# Shaping a nanobody against Cro from Rhizobacter

This site on the DNA-binding transcriptional regulator Cro, from Rhizobacter sp. OV335, posed a problem of mixed chemistry. Leucine and alanine lay among charged side chains on a helix, beside a loop near the C-terminus. A nanobody had to cover the nonpolar patches without leaving buried charges unpaired. All structures and outcomes here were computed, with effects on binding judged from modelled complexes rather than measured.

Target sequence: MRAMNYADILDHFGTQVAAAQALKINQSNLSDWKGRGSIPPLRQLELEALTAGKLKAGSECDKFRVPGHQAA

Starting nanobody: EVQLVESGGGLVQAGGSLRLSCAASGFTLRRATTTWYRQAPGKEREWVAAIMPDGRPNYADSVKGRFTISRDNSKNTVYLQMNSLKPEDTAVYYCNVLRFLFGDFGIEYWGQGTQVTVSS

Predicted complex (target, then binder):
């Protein structure tokens, strides 16, 4: 399954402002994701939860982790 | 010394109920997003339900009306109440906890899973 991208986020929320409000972050974060061409793995997981699974986190986010492991 | 412990799985007949628990120590679930995933043998992991830091729940369409997610802050535990269970609900259920610390960086934990088996 393909990891979500910036366009998928806009399609779901309608605007960058709406997406930023749902995540409770600044629009500049979303602009950074657009420029980078990828959505941070932890944000993919958050967006999956916020959208009731309608946006899917990528497969790199599915790995089991030992307690205390951090993803950047 | 952060721990995330899932429990409450088991064998149940179709139509029955189970309550899964995801108990955390070493950090508070109140400020985290807690998500239940499930995975059946030979299938991809499926998103099931989540509870946001503010307490707002979300559910996959396949479980709406049957499952309820909740958080007890005094016990630092998230629950998944599963009613009207079907054989298709058979899977290992995993708890995921996500907390942002700075910008897009944070802490992610996964439990080891608890088996739910629903017999027909």
């Amino acid at each position: 399954m393909r990891a979500m991208n910036y366009a998928d986020i806009l399609d779901h929320f309608g605007t960058q402002v709406a997406a930023a409000q749902a995540l409770k972050i600044n629009q500049s974060n979303l602009s950074d994701w657009k420029g980078r061409g990828s959505i941070p793995p932890l944000r993919q997981l958050e967006l999956e939860a916020l959208t009731a699974g309608k946006l899917k986190a990528g497969s790199e986010c599915d790995k089991f982790r030992v307690p205390g492991h951090q993803a950047a | 010394e952060v721990q995330l412990v899932e429990s409450g799985g088991g064998l149940v007949q179709a139509g029955g109920s189970l309550r899964l628990s995801c108990a955390a120590s070493g950090f508070t679930l109140r400020r985290a997003t807690t998500t239940w995933y499930r995975q059946a043998p030979g299938k991809e992991r499926e998103w099931v339900a989540a509870i946001m830091p503010d307490g707002r729940p979300n559910y996959a369409d396949s479980v709406k009306g049957r499952f309820t997610i909740s958080r007890d802050n005094s016990k630092n535990t998230v629950y998944l109440q599963m009613n009207s269970l079907k054989p298709e609900d058979t899977a290992v259920y995993y708890c995921n906890v996500l907390r942002f610390l700075f910008g897009d960086f944070g802490i992610e934990y996964w439990g080891q899973g608890t088996q739910v088996t629903v017999s027909s």

Numbering is sequential along each chain and follows no antibody scheme.

## 1. Leu101

With valine in place of Leu101 in the binder's CDR3, predicted affinity was essentially unchanged. Neither side chain held a steady contact with Cro, which probably explained the tolerance, although binder Asp54 lost its salt bridge to target Lys24.

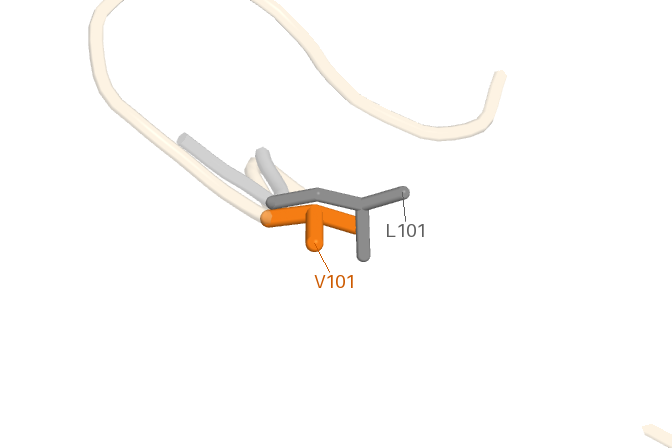
Valine in place of binder Leu101, with the old side chain gray and the new orange; target residues, blue in other close-ups, are too distant to appear. Throughout, dashed lines are the polar contacts of just the one model drawn; the text goes by what most predictions agree on, which may be fewer bonds.

## 2. Ala50, Phe100, Phe105 and Tyr109

This variant put valine in place of Ala50 in CDR2 and, in CDR3, tryptophan in place of Phe100, isoleucine in place of Phe105 and methionine in place of Tyr109. It ranked far worse than the start. Binder Trp100 added a hydrogen bond to target Glu46, but positions 105 and 109 let go of target Ala72 and Gly68. Framework Tyr37 and Trp47 also lost hold of target Glu48. No single replacement could be blamed.

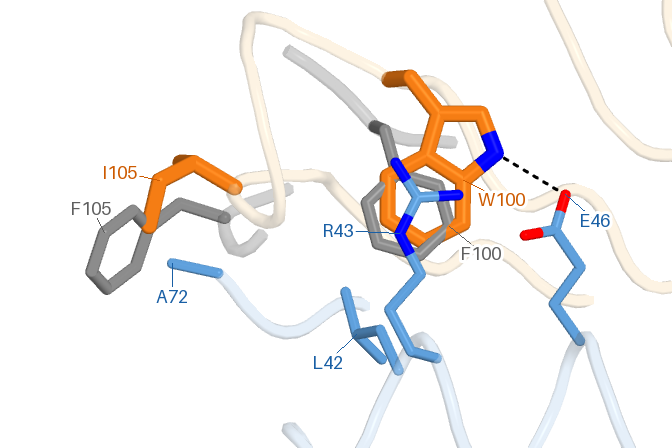
Tryptophan in place of binder Phe100 and isoleucine in place of Phe105, with target Leu42, Arg43, Glu46 and Ala72.

## 3. Asn58

Tryptophan in place of Asn58 in CDR2 was expected to reduce affinity sharply. The asparagine had hydrogen-bonded to the backbone of target Ala49 and Leu50 while resting against Ala52. A bulky indole probably could not fit there, though this variant could not be placed reliably on Cro.

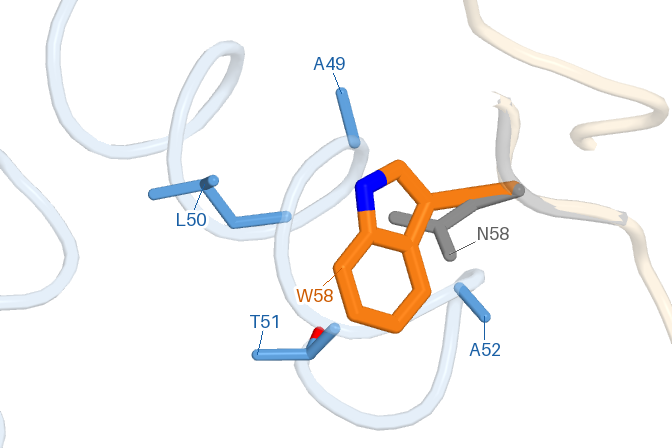
Tryptophan in place of binder Asn58, laid onto the earlier pose beside target Ala49, Leu50, Thr51 and Ala52.

## 4. Thr33

Asparagine in place of Thr33 in CDR1 gave much lower predicted affinity. Threonine had grazed target Ala49, and asparagine only grazed Glu46. Binder Tyr37 stopped packing against target Glu48, but these small changes did not explain so large a drop.

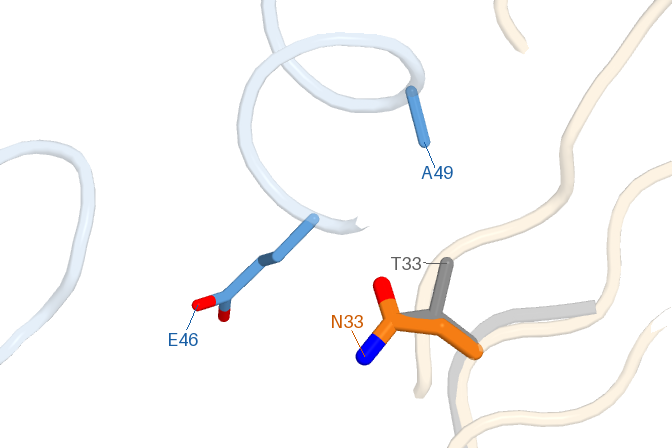
Asparagine in place of binder Thr33, with target Glu46 and Ala49.

## 5. Asn58

The variant with aspartate in place of binder Asn58 ranked far worse than the start, and its binding geometry was uncertain. Aspartate matches asparagine in size but cannot donate side-chain hydrogen bonds. Together with the tryptophan result, this suggested that the backbone at target Ala49 and Leu50 needed a compact, neutral donor.

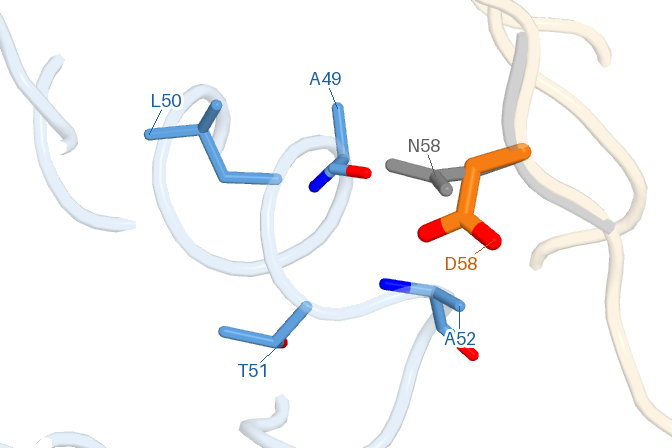
Aspartate in place of binder Asn58, overlaid on the earlier pose with target Ala49 through Ala52.

## 6. Met52

With phenylalanine in place of Met52 in CDR2, predicted affinity was higher, and this variant became the running best. Both residues lay against target Ala49 and Leu50, while binder Ala50 lost its contact with target Ala49. A flat, rigid ring may have covered this nonpolar patch better than flexible methionine.

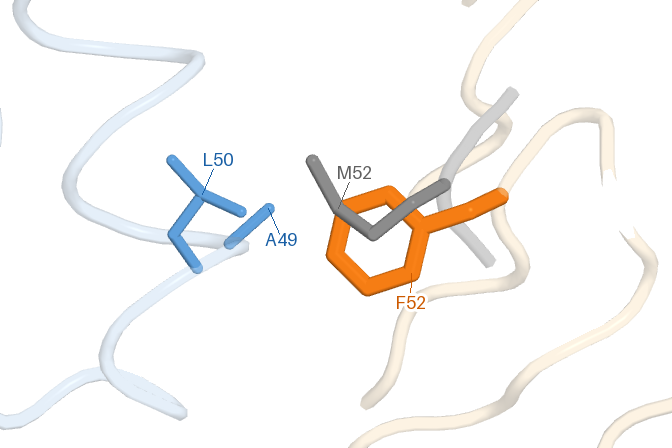
Phenylalanine in place of binder Met52, with target Ala49 and Leu50.

## 7. Gly103

Aspartate in place of Gly103 in CDR3 ranked level with the running best and was not kept. The hydrogen bond to target Arg43 came from the binder's backbone and survived, while the added carboxylate found no partner.

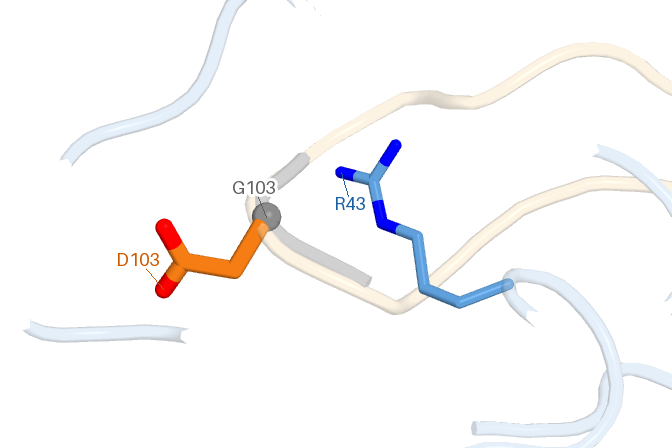
Aspartate in place of binder Gly103, with target Arg43.

## 8. Tyr59

Valine in place of Tyr59 in CDR2 left predicted affinity about the same and was not adopted. Either residue merely brushed target Ala52, suggesting a peripheral position. A new contact between binder Tyr109 and target Gln70 brought no evident benefit.

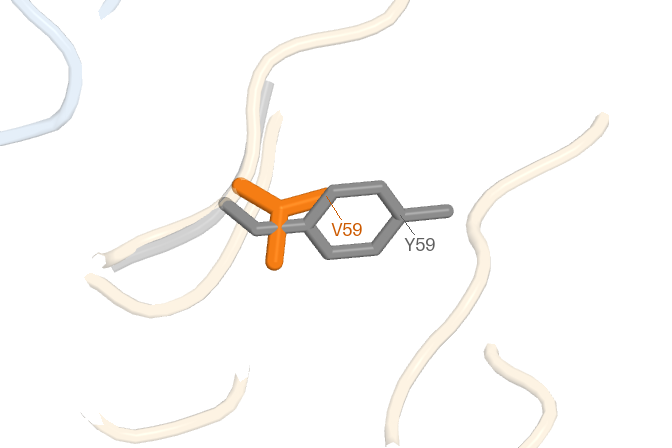
Valine in place of binder Tyr59, with no target residue near enough to draw.

## 9. Glu108

Alanine in place of Glu108 in CDR3 was expected to enhance affinity, and it was carried forward. Glutamate had pressed against target Leu42 and Leu45, whereas alanine only skimmed Leu42, Phe64 and His69. The gain despite lighter contact suggested that holding a carboxylate against leucines, away from water, had been costly.

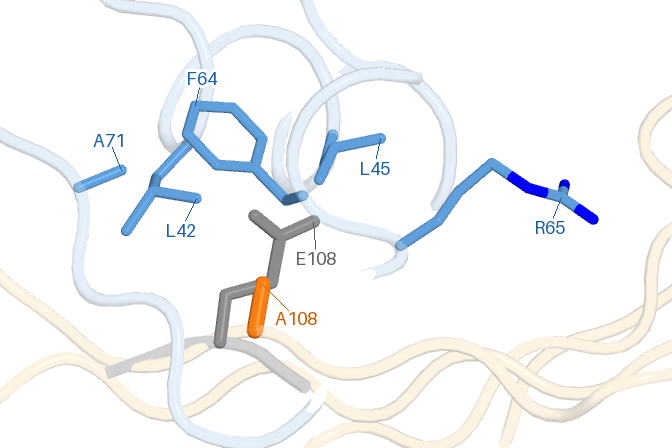
Alanine in place of binder Glu108, with target Leu42, Leu45, Phe64 and Arg65.

## 10. Thr33, Thr35, Arg56 and Ile107

This variant combined isoleucine in place of Thr33 and tryptophan in place of Thr35 in CDR1, serine in place of Arg56 in CDR2, and tyrosine in place of Ile107 in CDR3. It ranked better and became the running best.

Both threonines had scarcely reached target Ala49. Now Ile33 packed against target Glu46, and Trp35 against target Leu45 and Arg65. Binder Ser56 had no steady partner, and position 107 stayed marginal. The pose shifted: binder Leu4 gained a backbone hydrogen bond with target Gly68, and target Arg65 gained a hydrogen bond with binder Asn96 and packing with Ala108. Binder Arg45 and Asp104 lost hydrogen bonds to target Ala57 and Trp33, respectively, and binder Phe105 left target Ala72. The larger CDR1 residues plausibly filled spare room, but no replacement was tested alone.

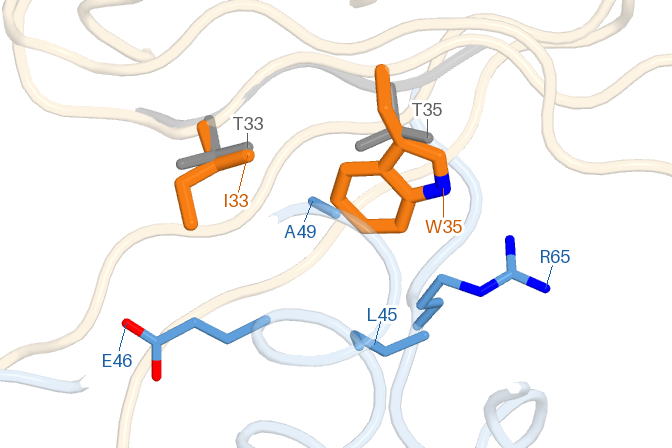
Tryptophan in place of binder Thr35 and isoleucine in place of Thr33, with target Leu45, Glu46, Ala49 and Arg65.

## 11. Phe52

Leucine in place of binder Phe52 made predicted affinity much lower. It reached target Leu50 but no longer Ala49, which binder Ala50 picked up. Despite other new packing, the links from binder Leu4, Asn96 and Ala108 to target Gly68 and Arg65 disappeared. Branched leucine seemed unable to span the patch as methionine and phenylalanine had.

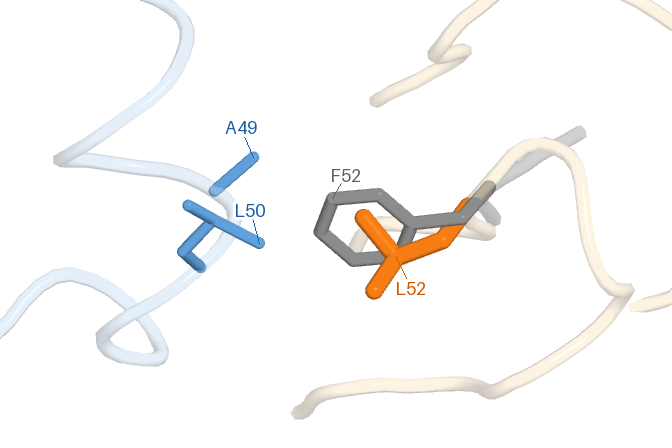
Leucine in place of binder Phe52, with target Ala49 and Leu50.

## 12. Ala108

With aspartate in place of binder Ala108, the design ranked far worse. Alanine by now lay against target Arg65 and shared a backbone hydrogen bond with Val66. Aspartate kept both, adding packing on target Leu45 and a backbone bond with Phe64. As with glutamate, the cost of a charge beside leucine probably outweighed the extra contacts.

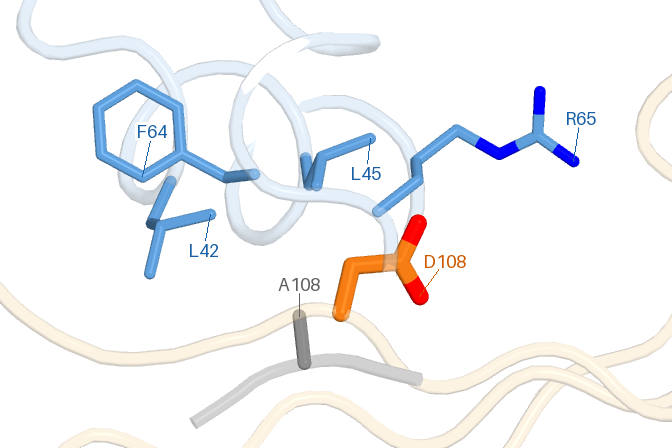
Aspartate in place of binder Ala108, with target Leu42, Leu45, Phe64 and Arg65.

## 13. Gly103

Glutamine in place of binder Gly103 was expected to reduce affinity. The backbone bond to target Arg43 persisted. Farther away, target Arg65 traded its contacts with binder Asn96 and Ala108 for a hydrogen bond with Tyr37, and binder Leu4 released target Gly68. Aspartate had been tolerated here in an earlier design, and the local contacts did not explain the difference.

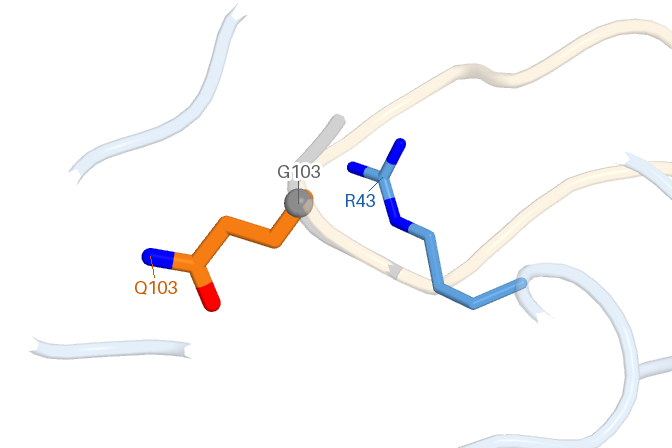
Glutamine in place of binder Gly103, with target Arg43.

## 14. Leu98

Methionine in place of Leu98 in CDR3 made no appreciable difference to predicted affinity, so leucine stayed. Both nestled against target Leu42, Leu45 and Glu46, apparently serving equally as medium-sized nonpolar residues.

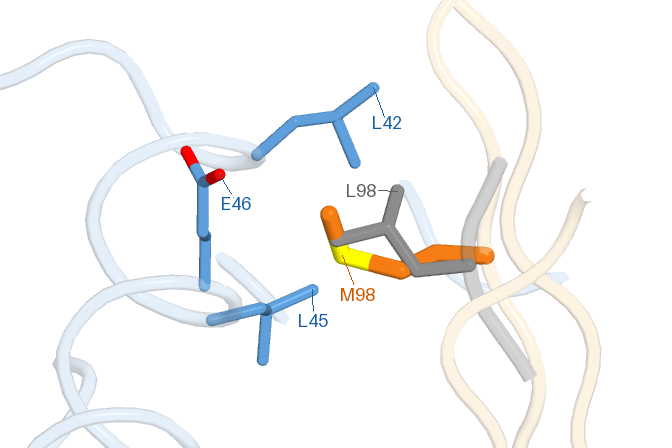
Methionine in place of binder Leu98, with target Leu42, Leu45 and Glu46.

## 15. Ala108

Proline in place of binder Ala108 ranked worse than the running best. It preserved alanine's contacts and also reached target Leu42, Leu45 and Phe64. However, binder Phe100 lost target Leu42 and Arg43, and binder Leu98 lost target Glu46, as binder Phe105 moved onto all three. The rigid ring may have forced a less favorable CDR3 arrangement.

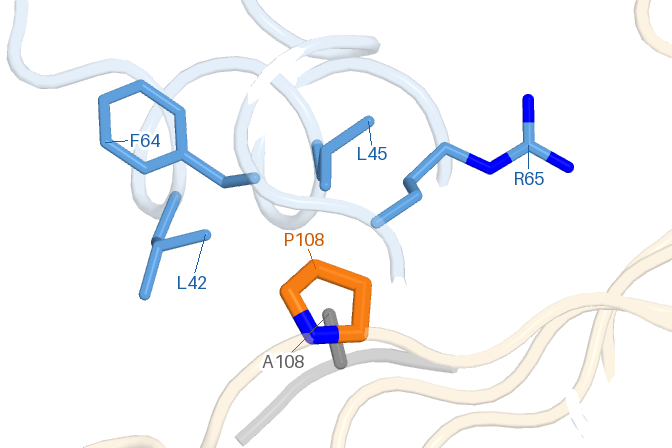
Proline in place of binder Ala108, with target Leu42, Leu45, Phe64 and Arg65.

## 16. Phe100, Asp104, Phe105 and Tyr109

CDR3 received leucine in place of Phe100, glycine in place of Asp104, tyrosine in place of Phe105 and asparagine in place of Tyr109. Predicted affinity was lower. Leu100 lost the ring's contacts with target Leu42, Arg43 and Glu46, and target Arg43 also lost its salt bridge to position 104 and its bond to binder Gly103. Binder Asn109 gave up target Val66, while Tyr105 gained target Pro40 and Leu42. The individual effects could not be separated.

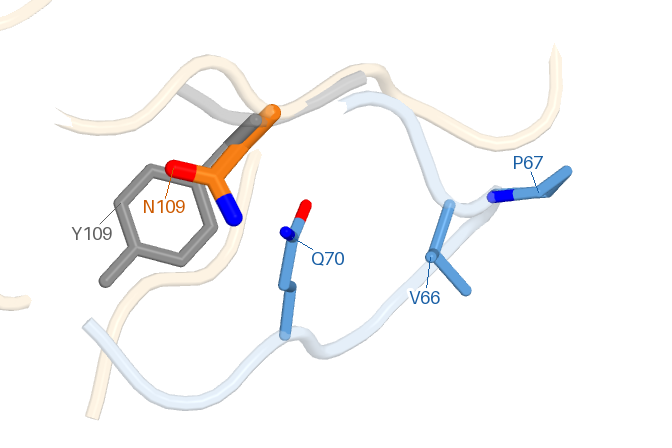
Asparagine in place of binder Tyr109, with target Val66, Pro67 and Gln70.

## 17. Asp104

Tyrosine in place of binder Asp104 was expected to reduce affinity greatly. It still touched target Arg43 but lost the salt bridge and the packing on Pro40. Binder Leu4, Ile33 and Asn96 also lost contacts. The charge pair probably helped anchor CDR3.

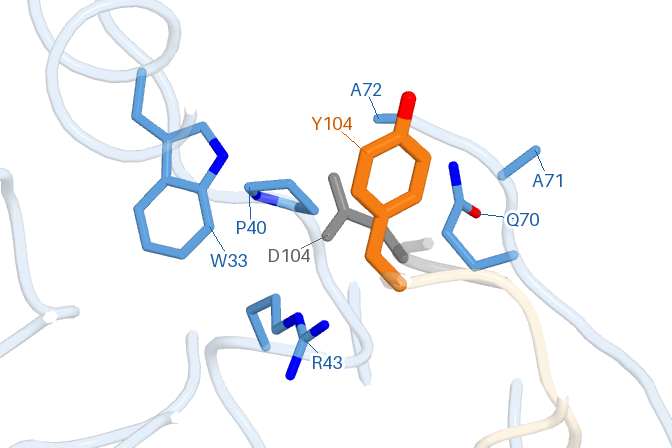
Tyrosine in place of binder Asp104, with target residues including Trp33, Pro40 and Arg43.

## The final design and what the predictions favored

Variant 10 was the best overall, ranking far better than the start with a confidently predicted interface. It carried Ile33, Trp35, Phe52, Ser56, Tyr107 and Ala108.

Final nanobody: EVQLVESGGGLVQAGGSLRLSCAASGFTLRRAITWWYRQAPGKEREWVAAIFPDGSPNYADSVKGRFTISRDNSKNTVYLQMNSLKPEDTAVYYCNVLRFLFGDFGYAYWGQGTQVTVSS

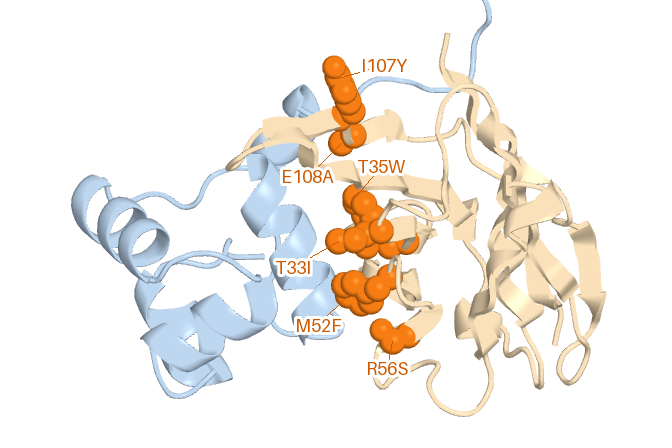
The final complex, with Cro pale blue, the nanobody pale orange and side chains that differ from the start as orange spheres.

Along Cro's helix, the predictions favored an aromatic ring at binder position 52 over target Ala49 and Leu50, with asparagine at 58 bonding to their backbone. They also favored aspartate at 104 opposite target Arg43, leucine or methionine at 98, and small, neutral alanine at 108. Support for binder Ile33, Trp35 and Phe100 came only from combined replacements. Framework Tyr37 and Trp47 held target Glu48, and framework Trp110 paired with the backbone of Cro's terminal loop, though none of the three was varied.

Binder positions 59 and 101 tolerated valine. The choices to avoid, by these predictions, were an acid or proline at 108, tryptophan or aspartate at 58, leucine at 52, asparagine at 33, glutamine at 103, and loss of the negative charge at 104.